# Fitting a helical minibinder to an AAA family ATPase

How can a small protein grip a surface where greasy side chains lie among amides and charges? Covering nonpolar atoms is generally favorable, but polar groups that lose their water need new partners. This site, formed mainly by helices, belongs to an AAA family ATPase from Thermoactinomyces.

Target sequence: MEMRIALTGKAGAGKDSVADLLVENCGFERLAFADALKEFDRQIFGESKVKNRRRLQELGQLCRKFDEEVWIKHLDKKLEQAGERVVITDLRQMNEYEFCKRKGFVIVKVHADDDVRLERLKARGDNFQPEDLRHETELAVDDIPYDQLIDNNGDYEALVVQVLMLINSYANKLNSWRLP

Starting binder, with two helices: DIIKEMIELVKILLKFARKGYPKLKKKADKGPNEKIIIYIFQVEQLIKDLEKRLEKLEKEEKQ

In silico complex, binder last:
Amino acid sequence: MEMRIALTGKAGAGKDSVADLLVENCGFERLAFADALKEFDRQIFGESKVKNRRRLQELGQLCRKFDEEVWIKHLDKKLEQAGERVVITDLRQMNEYEFCKRKGFVIVKVHADDDVRLERLKARGDNFQPEDLRHETELAVDDIPYDQLIDNNGDYEALVVQVLMLINSYANKLNSWRLP
Amino acid sequence: DIIKEMIELVKILLKFARKGYPKLKKKADKGPNEKIIIYIFQVEQLIKDLEKRLEKLEKEEKQ
Repeated sequence: MEMRIALTGKAGAGKDSVADLLVENCGFERLAFADALKEFDRQIFGESKVKNRRRLQELGQLCRKFDEEVWIKHLDKKLEQAGERVVITDLRQMNEYEFCKRKGFVIVKVHADDDVRLERLKARGDNFQPEDLRHETELAVDDIPYDQLIDNNGDYEALVVQVLMLINSYANKLNSWRLP
Repeated sequence: DIIKEMIELVKILLKFARKGYPKLKKKADKGPNEKIIIYIFQVEQLIKDLEKRLEKLEKEEKQ
């Protein structure tokens, strides 16, 4: 039975924690639009233990100037080979949103306040700067429509309950569609 | 095979809820608060609803 979830939200909001719960408890396969970009960045610049968020953002944007759908095309190939349960972790652009809707994804926004996000990014060793909050790719997230919201300012148990309710909504929808 | 797919989904969700429930109870026992008690109630109701749904689906599958 097919379940397709696309996570949107700003860096450090907790999209990875939601994906971990889905992978570990519900057998989801994790995909990201940035997967191919990160692999190419690693091949060009070598391995790094510290994320270079600005370089990834700029490289990704540069490639999109030549083909707006380049990262979507890479993900689409992976999606064709994926199993029945897929979570995309990094929906950020309107054309990515349109792709996800065409492919039957439920759009879930993961939210956390800016100060919470910055602290989480610092704790991970991410080279995220306050001015990155105004970067084109971060601002574009504000315009992405969503079907459901997860508030990740609270504790881990609040997150678990919200993910449970998300999966339960799939079960309810499938049941109501099947029979009058 | 829609019935079998629904049974699989309900079983996955039941397992997930049953895994999380004891952890919620342990946290409440150590330091109860209004939020954790609400979460316990929500998960308890979810488990009961899922058990009922599974029973119906398994009966339907045997038809």

All structures and binding changes here are computed by a model, not measured. Each candidate mutates the binder and is compared with the reference, the best design so far.

## Candidate 1: Leu46 to Phe

Leu46, in the binder's second helix, rests against target Asn168. What does an aromatic ring do here?

Prediction: The mutation is predicted to diminish binding greatly. Phe46 reaches target Leu164, Met165 and Asn168, but binder Leu13 loses Leu164 and Asn168. The rigid ring may crowd its neighbors.

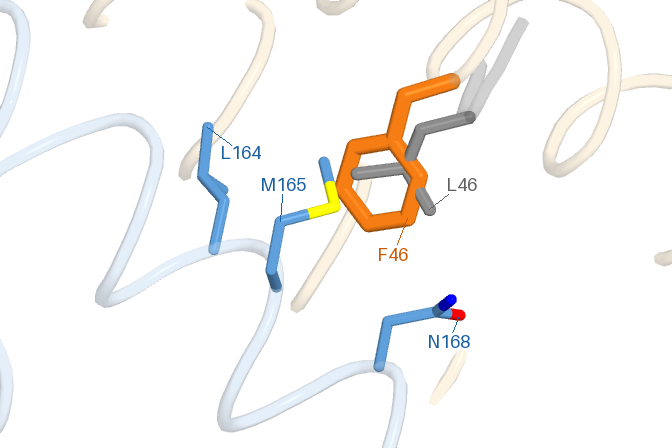
Binder Leu46 (gray) to Phe (orange), with target Leu164, Met165 and Asn168 (blue). Throughout, dashed lines are the polar contacts of just the one model drawn; the text follows the consensus of the predictions, so the two can differ.

## Candidate 2: Lys27 to Met, Leu46 to Val

Lys27, in the first helix, forms salt bridges with target Asp155 and Glu157, while Leu46 meets Asn168. What follows from removing the charge and shortening the leucine?

Prediction: Computed binding stays about level, so the reference stands. Met27 still touches target Glu157, and Val46 meets Leu164, Met165 and Asn168. New contacts may offset the lost salt bridges.

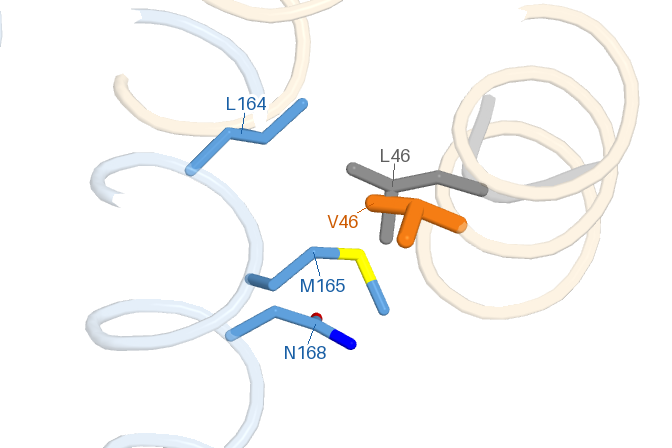
Leu46 to Val, with target Leu164, Met165 and Asn168.

## Candidate 3: Glu5 to Leu, Lys19 to Leu

In the first helix, Glu5 touches target Met1, and Lys19 hydrogen-bonds to target Asn25. How do two leucines compare?

Prediction: Modelled binding falls sharply, and no reliable arrangement of the complex emerges. Losing the bond to Asn25 may matter, but either mutation could be responsible.

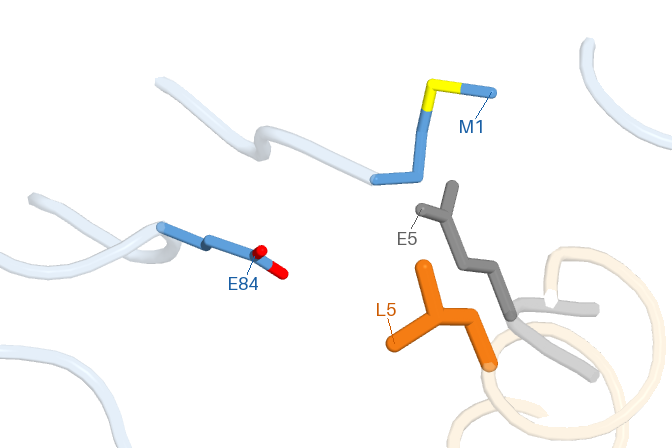
Glu5 to Leu, with target Met1 and Glu84.

## Candidate 4: Lys19 to Ile, Glu60 to Lys

Lys19 bonds to target Asn25, and Glu60, late in the second helix, pairs with target Arg178. What if one loses its charge and the other reverses it?

Prediction: The pair is predicted to diminish binding greatly, leaving the binder's placement uncertain. Both candidates that replace Lys19 fare badly, which casts suspicion on that change without isolating it.

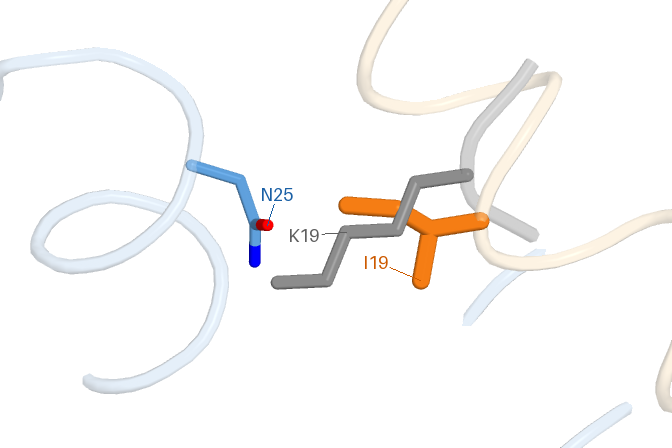
Lys19 to Ile, with target Asn25.

## Candidate 5: Leu13 to Lys

Leu13, midway along the first helix, lies against target Leu164, Ile167 and Asn168. How does a long, charged side chain fare?

Prediction: Expected binding drops steeply, with no dependable docking. Lysine would probably bury a charge without an acidic partner.

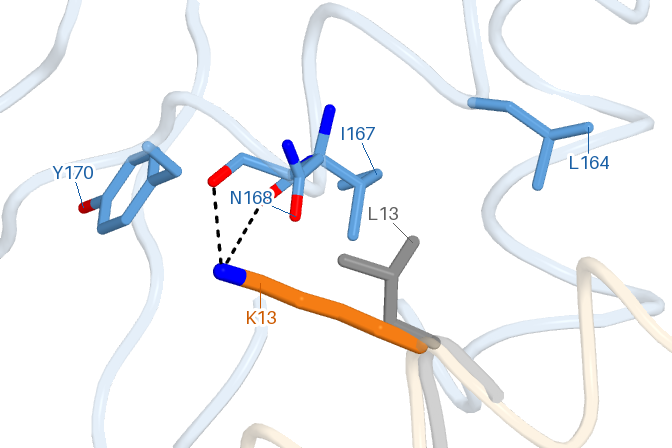
Leu13 to Lys, with target Leu164, Ile167, Asn168 and Tyr170.

## Candidate 6: Ile12 to Val, Leu24 to Phe

In the first helix, Ile12 touches target Cys26, and Leu24 touches target Glu157. What happens when one shrinks and the other grows?

Prediction: Modelled binding is essentially unchanged, and neither mutation is kept. Val12 retains target Cys26, while Phe24 adds Val160 and Val161. Extra contact does not guarantee a gain.

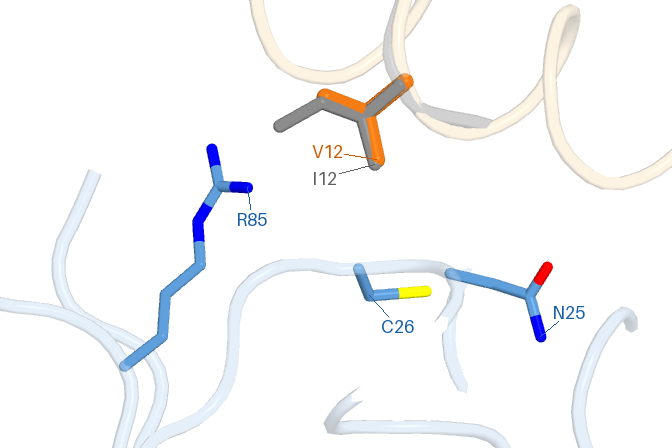
Ile12 to Val, with target Asn25, Cys26 and Arg85.

## Candidate 7: Leu24 to Val, Leu57 to Tyr

Leu24 meets target Glu157, and Leu57, in the second helix, only grazes target Arg178. What do valine and tyrosine offer?

Prediction: Together they are predicted to diminish binding. Val24 keeps target Glu157, and Tyr57 gains a hydrogen bond to Asn175, so the contacts do not explain the decline.

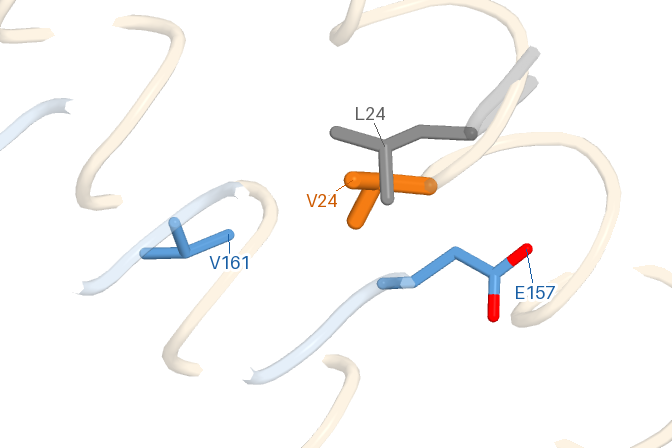
Leu24 to Val, with target Glu157 and Val161.

## Candidate 8: Ala17 to Val

Ala17, in the first helix, lightly brushes target Leu164. What is the effect of two more methyl groups?

Prediction: Computed binding is much weaker, and the model cannot settle on a complex. Space may be tight, and valine also suits helices less well than alanine.

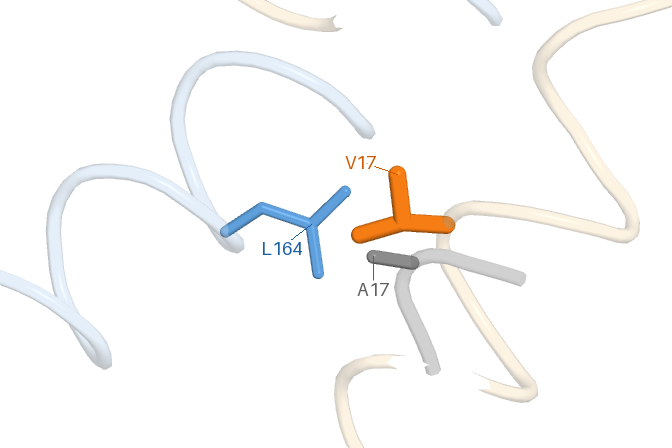
Ala17 to Val, with target Leu164.

## Candidate 9: Val43 to Gly

Val43, in the second helix, makes slight contact with target Val161 and Leu164. What happens without its side chain?

Prediction: The mutation is predicted to diminish binding severely, with no trustworthy placement. Glycine may loosen the helix or leave a cavity.

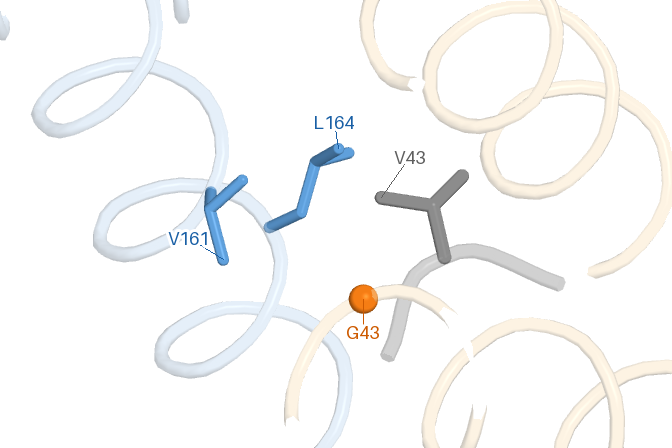
Val43 to Gly, with target Val161 and Leu164.

## Candidate 10: Glu60 to Lys

Glu60 forms a salt bridge with target Arg178. What does charge reversal do alone?

Prediction: It is predicted to boost binding, and this candidate becomes the reference. Lys60 hydrogen-bonds to the backbone of target Pro180, and binder Met6 gains Leu179, though binder Leu13 loses some contact. A better fit at the target's tail may outweigh the salt bridge. The result also points to Lys19 to Ile as the liability in candidate 4.

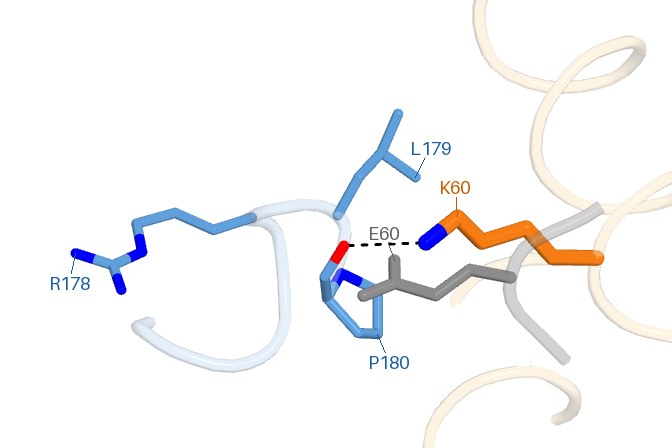
Glu60 to Lys, with target Arg178, Leu179 and Pro180.

## Candidate 11: Phe16 to His

Phe16, in the first helix, nestles among target Leu21, Asn25, Cys26, Val160, Val163 and Leu164. How does a smaller, polar ring compare?

Prediction: Modelled binding suffers a large loss. His16 hydrogen-bonds to target Asn25 but otherwise keeps only Leu164, and binder Lys19 loses its own bond to Asn25. Histidine probably fills this largely greasy pocket poorly.

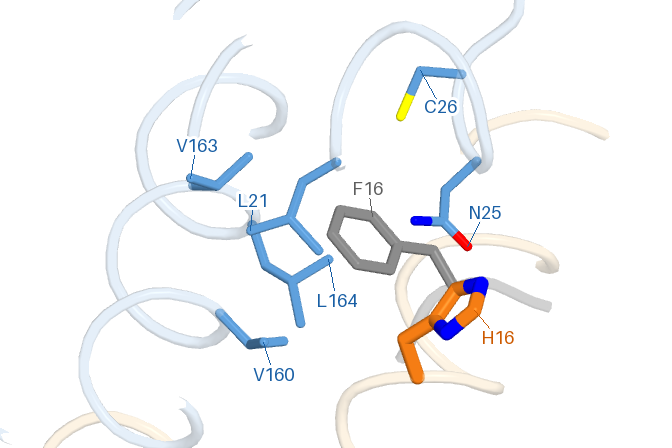
Phe16 to His, with target Leu21, Asn25, Cys26, Val160, Val163 and Leu164.

## Candidate 12: Leu9 to Thr

Leu9, in the first helix, contacts target Met3, Ala171 and Trp177. What does a short side chain with a hydroxyl change?

Prediction: Expected binding holds about steady, and the reference stays. Thr9 instead touches target Met1 and hydrogen-bonds to Arg85, apparently an even trade.

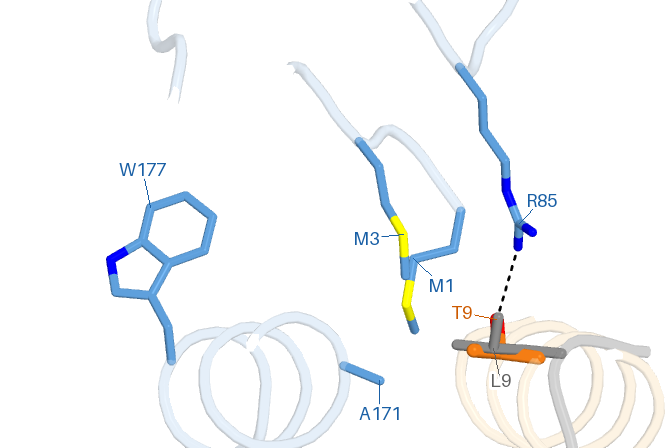
Leu9 to Thr, with target Met1, Met3, Arg85, Ala171 and Trp177.

## Candidate 13: Leu13 to Ile, Lys23 to Leu

Leu13 now meets target Ile167 and Trp177, while Lys23, also in the first helix, skims target Glu157. What comes of shifting one branch point and removing a charge?

Prediction: The pair is predicted to boost binding, and both mutations join the reference. Ile13 contacts target Ile167 and Asn168, Leu23 just reaches Tyr156 and Glu157, and binder Leu24 gains contact with Glu157. The helix may sit better, though neither mutation can claim the credit alone.

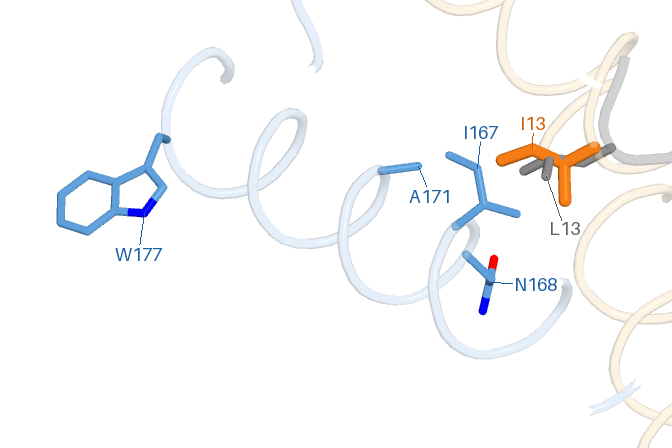
Leu13 to Ile, with target Ile167, Asn168, Ala171 and Trp177.

## Candidate 14: Leu9 to Thr, Gly20 to Thr

Leu9 touches target Met3 and Ala171, and Gly20, farther along the same helix, makes marginal contact with target Val160. What do two threonines do?

Prediction: They are predicted to boost binding, and both are carried forward. Thr9 meets target Met1, Thr20 lies against Val160 and Leu164, and binder Phe16 and Leu23 gain contacts. Since Thr9 alone was neutral in an earlier reference, Thr20 filling a gap is the likelier cause.

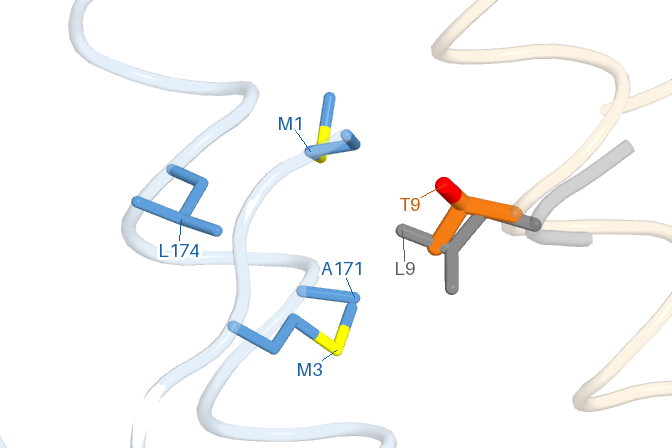
Leu9 to Thr, with target Met1, Met3, Ala171 and Leu174.

## Candidate 15: Leu46 to Met, Arg53 to Asn

In the second helix, Leu46 now contacts target Leu164, Met165 and Asn168, and Arg53 hydrogen-bonds to target Asn172. How do a flexible chain and a short amide compare?

Prediction: Computed binding hardly moves, so the reference is retained. Met46 keeps the same partners, perhaps adapting where phenylalanine could not. Asn53 has no lasting target contact, suggesting that the bond to Asn172 is dispensable.

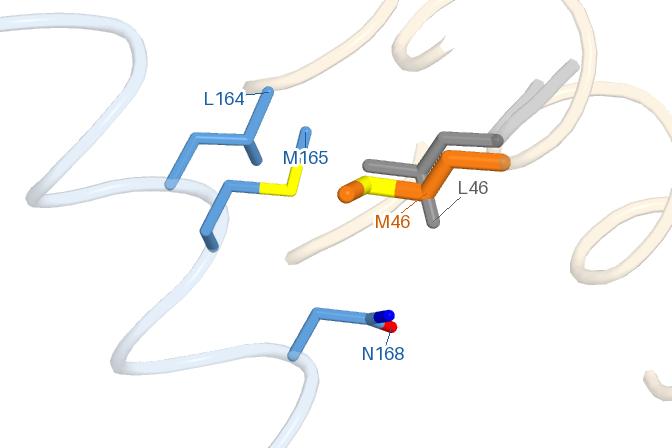
Leu46 to Met, with target Leu164, Met165 and Asn168.

## Candidate 16: Glu5 to Asp, Ile13 to Tyr

Glu5 now forms a salt bridge with target Arg178, and Ile13 touches target Ile167 and Asn168. What do a shorter acid and a large ring bring?

Prediction: The combination is predicted to diminish binding greatly. Asp5 loses the bridge and sits near the like charge of target Glu84. Tyr13 meets target Cys26, Ile167 and Ala171, while binder Leu23 loses its contacts. Repulsion, crowding or both may displace the helix.

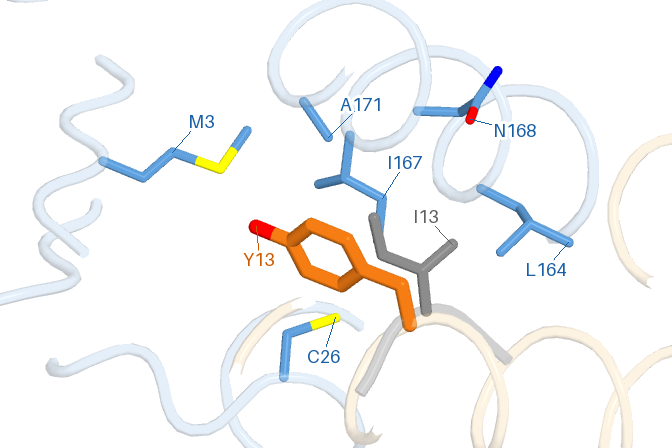
Ile13 to Tyr, with target Met3, Cys26, Leu164, Ile167, Asn168 and Ala171.

## The resulting design

Candidate 14 is the best overall, with a confidently modelled interface and far stronger predicted binding than the start. It carries Leu9 to Thr, Leu13 to Ile, Gly20 to Thr, Lys23 to Leu and Glu60 to Lys.

Final sequence: DIIKEMIETVKIILKFARKTYPLLKKKADKGPNEKIIIYIFQVEQLIKDLEKRLEKLEKKEKQ

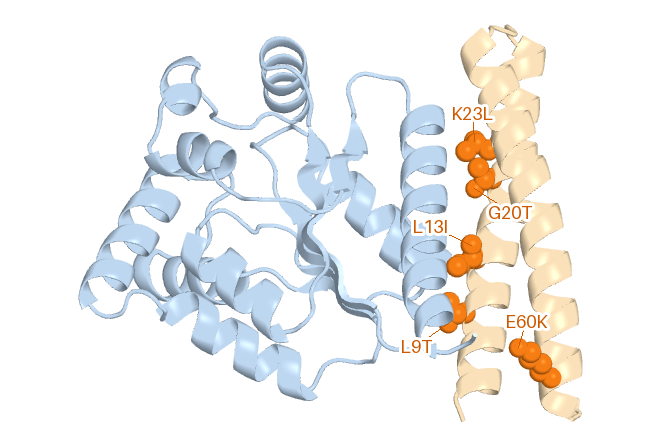
The final complex, with the target pale blue, the binder pale orange and side chains that differ from the start as orange spheres.

## What this target wants

The predictions favor nonpolar cover for the target helix bearing Val160, Leu164 and Ile167. On the binder, that means Phe at 16, Ile or Leu at 13, small Ala at 17, probably Thr at 20, Val at 43 and a nonaromatic, greasy side chain at 46. Binder Met6, Leu23, Leu24 and Tyr39 extend the contact.

At the edges, they favor keeping binder Lys19 for target Asn25, and probably Glu5 for target Arg178. Lys is preferred over Glu at 60, although its hydrogen bond is not among the final contacts. Binder positions 9, 27 and 53 appear more tolerant.

The predictions argue against charge and possibly a bulky ring at binder position 13, His at 16, Val at 17, greasy replacements at 19, Gly at 43 and Phe at 46.